# Fitting a nanobody to an Rrf2 family regulator

The target is an Rrf2 family transcriptional regulator from Verrucomicrobiota, or possibly one domain of it: MRISQKLDYASRAMVHLARKHDGQSVVRADDIAESEAIPSSFLAQILHELKRTGLVTSRRGKTGGWKLASAPAETTLLSVVEALEPESLGQHFDTSGDSGAAVSKTWEEVRQISREILEKHTLESMATSAEPMFYI

The starting binder is a nanobody: QVQLVESGGGLVQAGGSLRLSCAASRSDVDVDVFGWYRQAPGKQRELVADIKRSGRTYYADSVKGRFTIARDNAKNTAYLQMNSLKPEDTAVYYCNALVIEDDSILLWGQGTQVTVSS

Predicted complex (target, then binder):
Amino acid sequence: MRISQKLDYASRAMVHLARKHDGQSVVRADDIAESEAIPSSFLAQILHELKRTGLVTSRRGKTGGWKLASAPAETTLLSVVEALEPESLGQHFDTSGDSGAAVSKTWEEVRQISREILEKHTLESMATSAEPMFYI
Amino acid sequence: QVQLVESGGGLVQAGGSLRLSCAASRSDVDVDVFGWYRQAPGKQRELVADIKRSGRTYYADSVKGRFTIARDNAKNTAYLQMNSLKPEDTAVYYCNALVIEDDSILLWGQGTQVTVSS
Repeated sequence: MRISQKLDYASRAMVHLARKHDGQSVVRADDIAESEAIPSSFLAQILHELKRTGLVTSRRGKTGGWKLASAPAETTLLSVVEALEPESLGQHFDTSGDSGAAVSKTWEEVRQISREILEKHTLESMATSAEPMFYI
Repeated sequence: QVQLVESGGGLVQAGGSLRLSCAASRSDVDVDVFGWYRQAPGKQRELVADIKRSGRTYYADSVKGRFTIARDNAKNTAYLQMNSLKPEDTAVYYCNALVIEDDSILLWGQGTQVTVSS
């Protein structure tokens, strides 16, 4: 599995939106870009792809912005990967040769474990664990 | 409908300069950000520079100090001044823009070829 820069930036943006999520408020793209160190035009591209796939919605106009389409607890990192780069988890290997079928079975197990890990991590879980806290 | 029209590409010798333009076809729309990307043969498209309505800019490390992005908000046009051009700057350059209307719309230009000969 290969994690692209686009997928990394998209995941940061989604977790940011999850941290700010209150069901009603939107977050400006400028604020996301600054907080998450994402180039503005690249973030614009990413947000539009996420909108097209139904993971985010936008509010129109100069006072508008972006928000999650669903609750943070209902959105997984797997959902983000499948929306933006489904090929990252769908690689197929040739089963030719005396050992091909056996080796391919191992790769399928790795792929399934990877999907299971990504499905366990919700935006909510990552939003709450991303904040370093030093208090009594 | 809003479209982006790119111009200013061409052939130039190394060390030379070119100025690219990217104009939105309507001046009455609100463009939040203009960006310039480039794609060399056999390579992935990469972000070169962008500029917000506020004038805030971003530059890729490979072009810092050589390229300057600017915008004219009255004309809804962005400019990329490319100085000290190198053969590795050879690519198709694409402009994009996030346009704010009833819905936000991400637009791409058709691309303009820049070729830098040694």

The site on the target includes helical residues Asp30, Ala33 and Glu34, a loop carrying Pro39, and a helical face from Ser40 to Lys51. Ser58, Arg60 and Trp66 add strand and loop surface. Numbering is sequential along each chain and follows no antibody scheme.

All structures and binding effects here are computed predictions, and none has been measured.

## The binding loops and the helical face

Is the nanobody a worse binder after Asp30Gln/Asp102Glu than it is at the start? Yes, it is predicted to bind worse. These mutations remove a charge from CDR1 and lengthen an acidic side chain in CDR3. Neither design can be placed reliably on the target, so contacts offer no explanation.

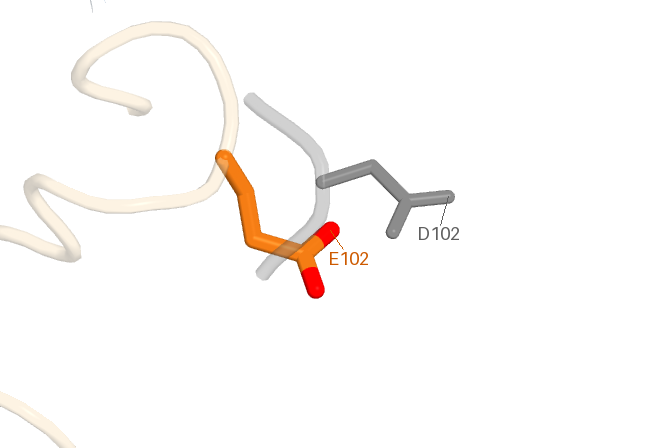
Asp102Glu, with the old binder laid onto the new pose and no target residue near enough to draw; close-ups show old side chains in gray, new ones in orange and target residues in blue. Dashes in these pictures mark polar contacts in a single prediction; the discussion ignores those that don't recur across predictions.

Is binding better after Tyr58Phe/Leu98Asn, or not? Better, yes, by prediction, and both mutations are kept. A credible pose appears: Phe58 in CDR2 rests on target Pro39, while Asn98 in CDR3 meets target Ala44 and hydrogen bonds to His48. An amide can make that bond and a leucine side chain cannot, which may explain the gain, though the two mutations are not separated.

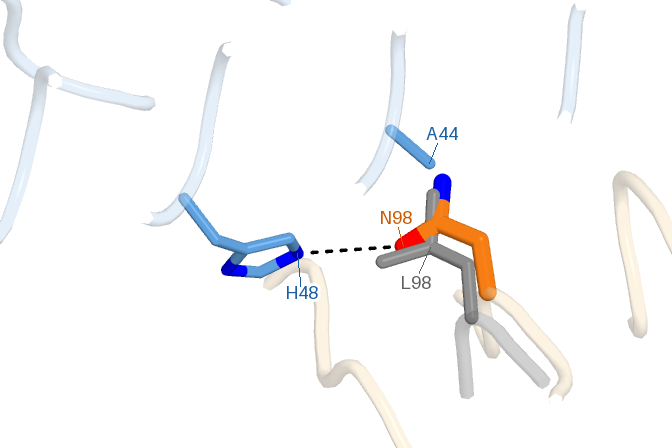
Leu98Asn with target Ala44 and His48.

Might the Asp32Pro/Asn96Val mutant be expected to bind more poorly than the best design so far? Yes, far poorer binding is expected. Asp32 in CDR1 lies near the like charge of target Asp30, and Asn96 in CDR3 hydrogen bonds to target Ser41. The mutant has no dependable pose. Losing that bond, or constraining CDR1 with proline, may outweigh any relief from repulsion.

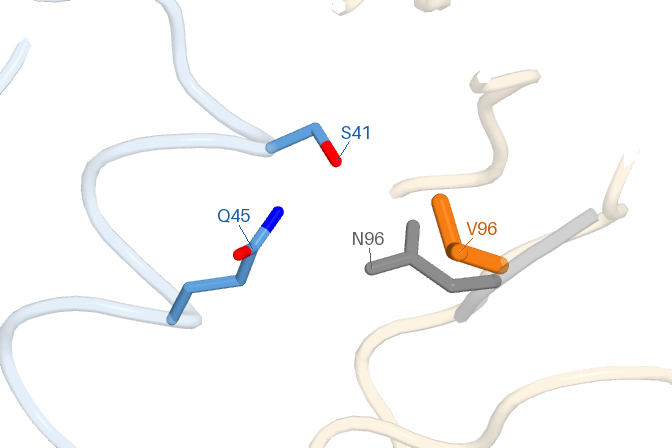
Asn96Val laid onto the earlier pose, with target Ser41 and Gln45.

Does Asp30Asn/Phe58Tyr make a worse binder? No, it is predicted to bind better, and the pair carries forward. The restored Tyr58 lies against target Pro39, as phenylalanine does. Binder residue 30 gives up a faint contact with target Lys62, and binder Asp103 loses a hydrogen bond to target Ser58. These changes do not explain the gain, but the pose evidently does not require Phe58.

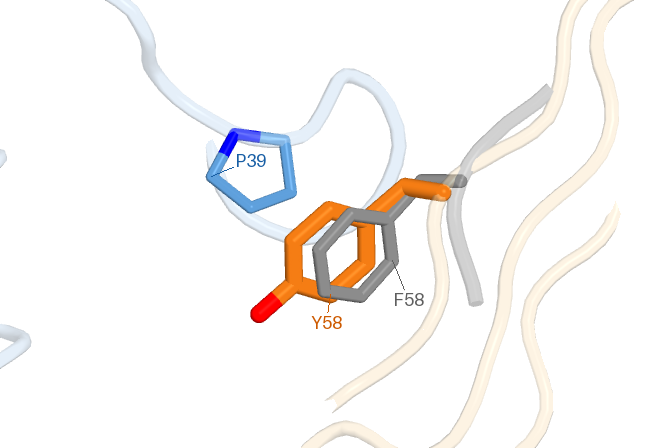
Phe58Tyr with target Pro39.

## CDR3 beside target His48

Is binding better after Ser104Thr/Leu106Glu, or not? It is not; the prediction is far worse. Beforehand, Ser104 hydrogen bonds to target His48, and Leu106 covers target Gln45 and His48. Afterward, the binder's placement is uncertain. Burying a charge where leucine sits is a plausible cost, although threonine's extra methyl group could also interfere.

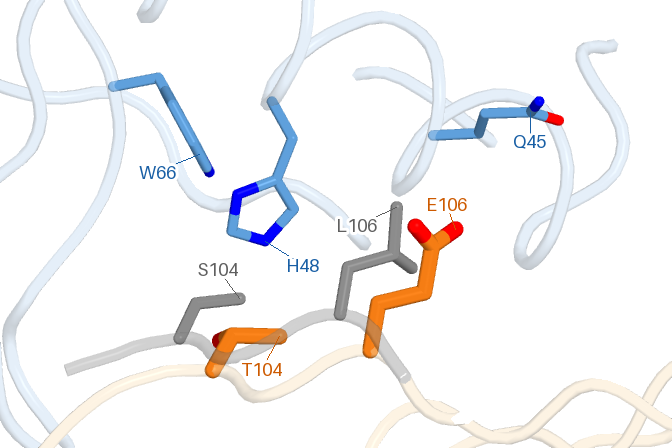
Ser104Thr/Leu106Glu with target Gln45, His48 and Trp66.

Might Leu106Ile be expected to weaken binding? No, this mutant should bind better, and it becomes the best design so far. Isoleucine keeps the contacts with target Gln45 and His48 and also reaches Ala44. This single mutation earns the credit, probably because branching nearer the backbone fits the same hydrophobic bulk more closely to the helix.

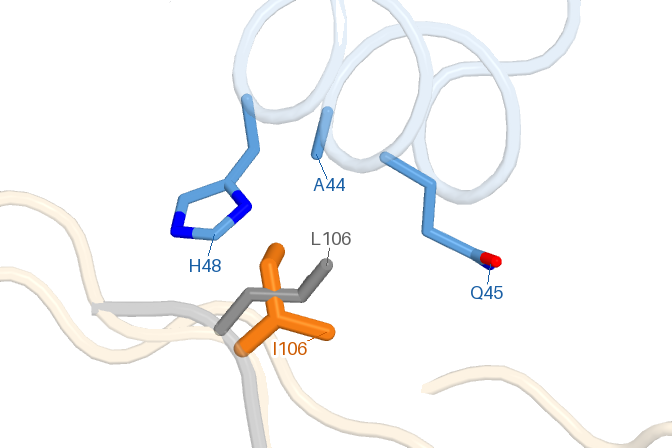
Leu106Ile with target Ala44, Gln45 and His48.

## Loop positions around the interface

Is the nanobody a worse binder after Arg53Ser/Ile100Leu? No, it is predicted to bind about the same, and the pair is not kept. Neither position 53 in CDR2 nor position 100 in CDR3 touches the target consistently, before or after. Binder Asp32 no longer sits close to target Asp30, but no net benefit follows.

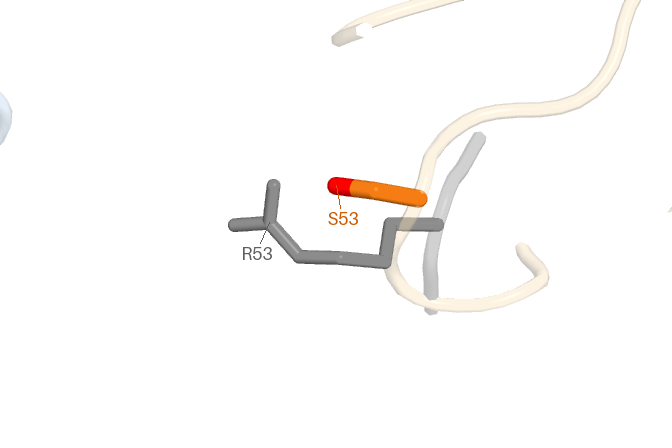
Arg53Ser, with no target residue near enough to draw.

Is binding better after Ile100Leu/Ile105Lys, or not? Not better; the prediction is essentially unchanged, and neither mutation is adopted. Both CDR3 positions remain without lasting target contacts, which may be why the new charge is tolerated. Binder Asp102 gains a backbone hydrogen bond with target Arg60, to no evident advantage.

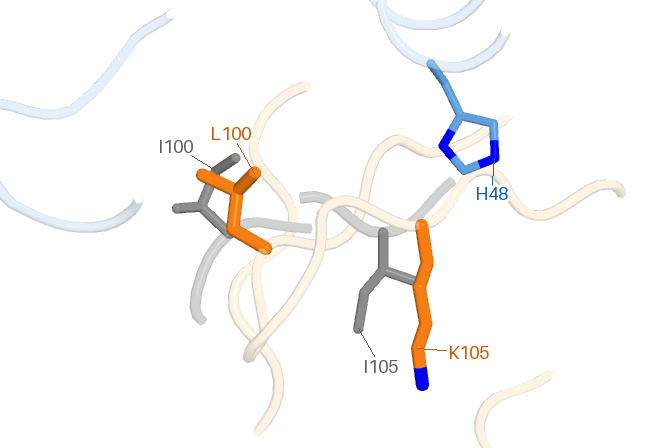
Ile100Leu/Ile105Lys with target His48.

Might the Val31Ile/Ile100Leu mutant bind more poorly? Yes, poorer binding is expected. Neither position has a stable target contact in either design. Elsewhere, binder Asp103 gains contact with target Trp66, while Ile106 loses target Ala44. Since Ile100Leu also occurs in two neutral mutants, suspicion falls on the larger CDR1 side chain, perhaps acting indirectly through loop packing.

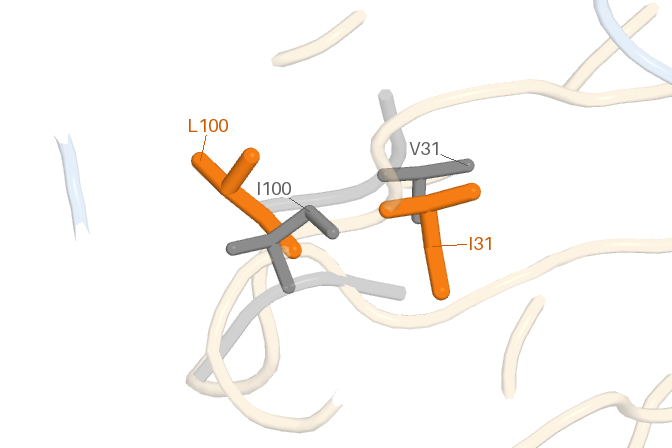
Val31Ile/Ile100Leu, with no target residue near enough to draw.

## CDR2 and CDR3 around target Asp30, Ser40 and Ser41

Does Lys52Ala/Arg53Ser give a worse binder than the best design so far? No, it is predicted to bind better, and both mutations stay. Lys52 forms a salt bridge with target Asp30 and presses against Ser40, whereas alanine only grazes them. Position 53 still has no regular partner.

The neighbors, however, gain contacts. Binder Ser54 hydrogen bonds to target Asp30, Arg56 bonds to that residue's backbone, and Asp50 settles against target Ser40. Binder Asp32 also ceases to lie near target Asp30. Removing long side chains seems to let CDR2 seat more closely, which can be worth more than one salt bridge.

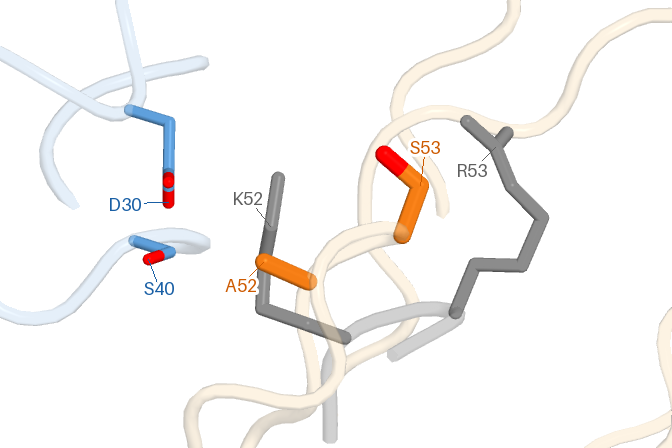
Lys52Ala/Arg53Ser with target Asp30 and Ser40.

Is binding better after Asp50Val/Ser104Thr, or not? It is predicted to be far worse, and no convincing pose remains. Asp50 hydrogen bonds to the backbone of target Ser40 and Ser41, which valine's side chain cannot do. Ser104 now only brushes target His48 and Trp66. Losing Asp50 looks the likelier cause, but both mutants containing Ser104Thr fare badly, so threonine may contribute.

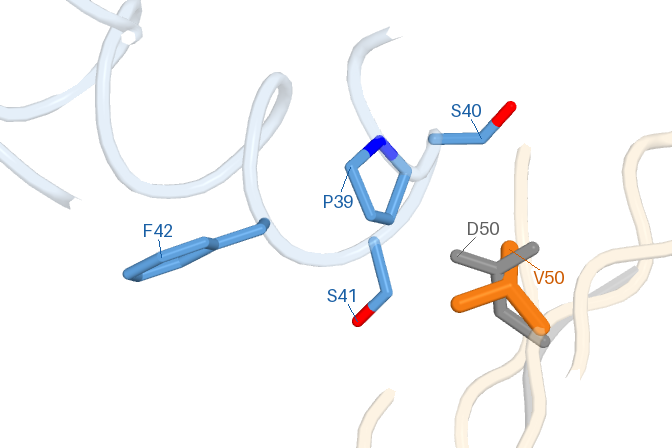
Asp50Val laid onto the earlier pose, with target Pro39, Ser40, Ser41 and Phe42.

Might Tyr58Gly/Ser104Ala be expected to weaken binding? Yes, this mutant should bind worse. Glycine loses the ring's contact with target Pro39, while Ala104 makes a backbone hydrogen bond with target His48 in place of serine's light touch. Aromatic rings pack well against proline, so the missing ring plausibly costs more than the bond returns.

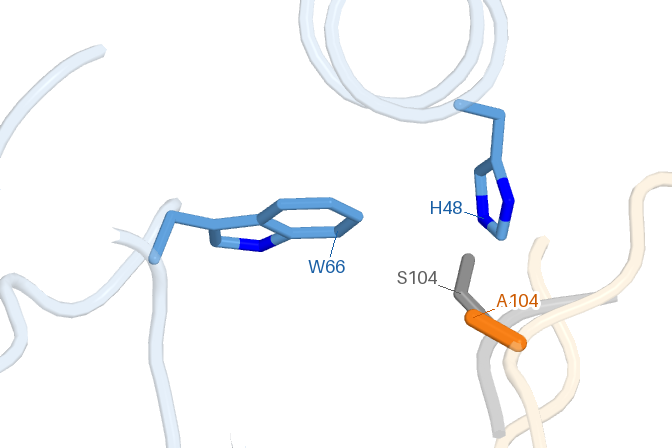
Ser104Ala with target His48 and Trp66.

Is the nanobody a worse binder after Asn96Leu/Asp102Trp? No, its computed binding is about the same, and the pair is set aside. Position 96 trades its hydrogen bond to target Ser41 for packing against Gln45. Asp102 rests on target Arg60, whereas tryptophan only skims Arg60 and Gly61. Binder Asp50 gains a hydrogen bond to target Ser41, and binder Asn30 meets target Lys62, so gains may balance losses.

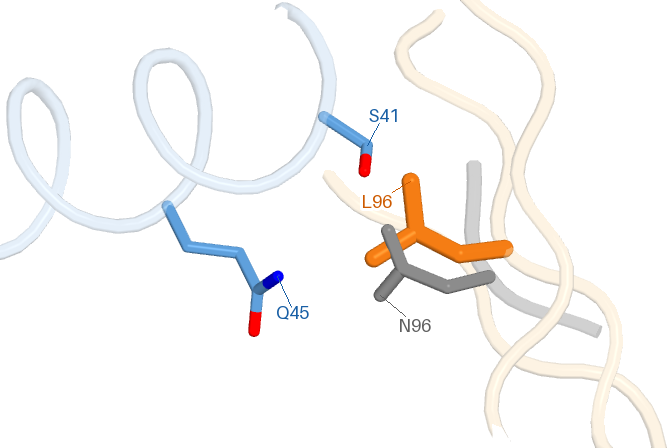
Asn96Leu with target Ser41 and Gln45.

Is binding better after Asn96Tyr/Asn98Val, or not? It is not; far worse binding is predicted. Tyr96 touches target Ser41 without asparagine's hydrogen bond, and Val98 retains little contact with target Ala44. Binder Asp50 gains a bond to target Ser41 and Asp103 meets target Arg60, but Arg56 loses its bond to the target Asp30 backbone and Ile106 leaves Ala44. The new shapes may disturb the seating of both loops.

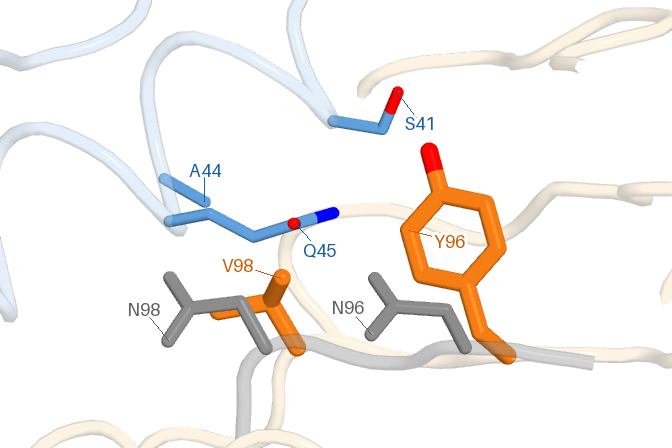
Asn96Tyr/Asn98Val with target Ser41, Ala44 and Gln45.

Might the Asp50Asn/Arg56Ser mutant bind more poorly? Yes, far poorer binding is expected, with no trustworthy pose. Arg56 forms a salt bridge with target Asp30, hydrogen bonds to its backbone and to Ser40, and lies along Ala33 and Glu34. Serine is too short to span these partners. Neutral Asn50 may also hold the backbone of target Ser40 and Ser41 less well than aspartate does. Either loss could be responsible.

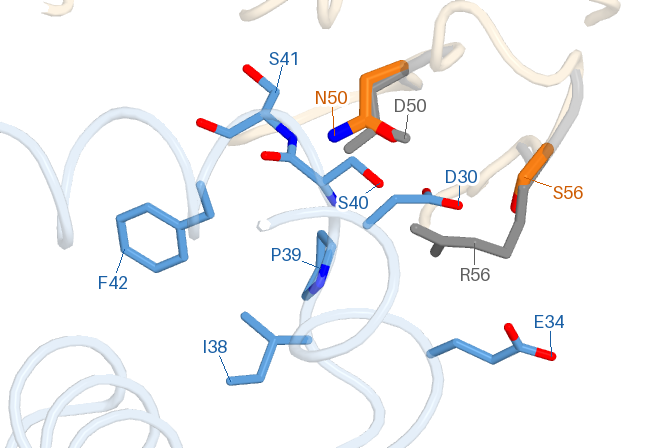
Asp50Asn/Arg56Ser laid onto the earlier pose, with target Asp30, Glu34 and Ile38 through Phe42.

## The whole interface

The best design overall carries Asp30Asn/Lys52Ala/Arg53Ser/Leu98Asn/Leu106Ile. It has a confidently modelled interface and is predicted to bind far better than the starting nanobody.

Its sequence is: QVQLVESGGGLVQAGGSLRLSCAASRSDVNVDVFGWYRQAPGKQRELVADIASSGRTYYADSVKGRFTIARDNAKNTAYLQMNSLKPEDTAVYYCNANVIEDDSIILWGQGTQVTVSS

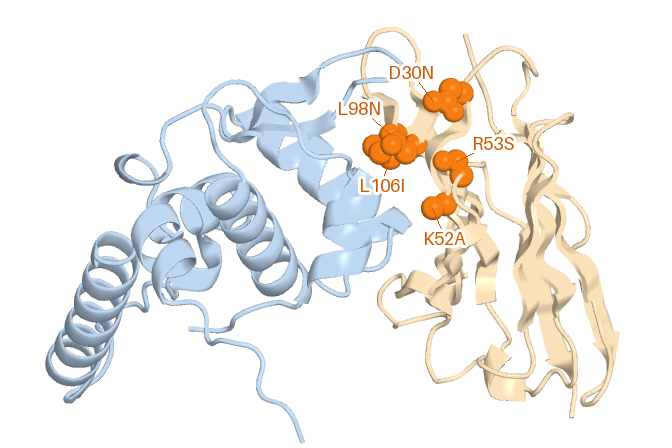
The final complex, with the target in pale blue, the binder in pale orange and side chains that differ from the start as orange spheres.

The predictions favor a polar network around target Asp30, Ser40 and Ser41. The binder supplies a carboxylate at position 50, a hydroxyl at 54 and arginine's long, charged reach at 56, with small residues at 52 and 53. Binder Tyr37 and Asn96 add hydrogen bonds to target Ser41, and Val33 packs against both target serines.

Beside this network, they favor an aromatic ring at binder position 58, joining Leu47 against target Pro39. Along the helix, they favor Asn98 against target Ala44 and Ile106 across Ala44, Gln45 and His48. Binder Asp103 adds a salt bridge to target Lys51.

The changes to avoid, all inferred from paired mutations, are removing the charges at 50 and 56, stripping the ring from 58, placing an acid at 106 or threonine at 104, and introducing Asp32Pro/Asn96Val or Asn96Tyr/Asn98Val.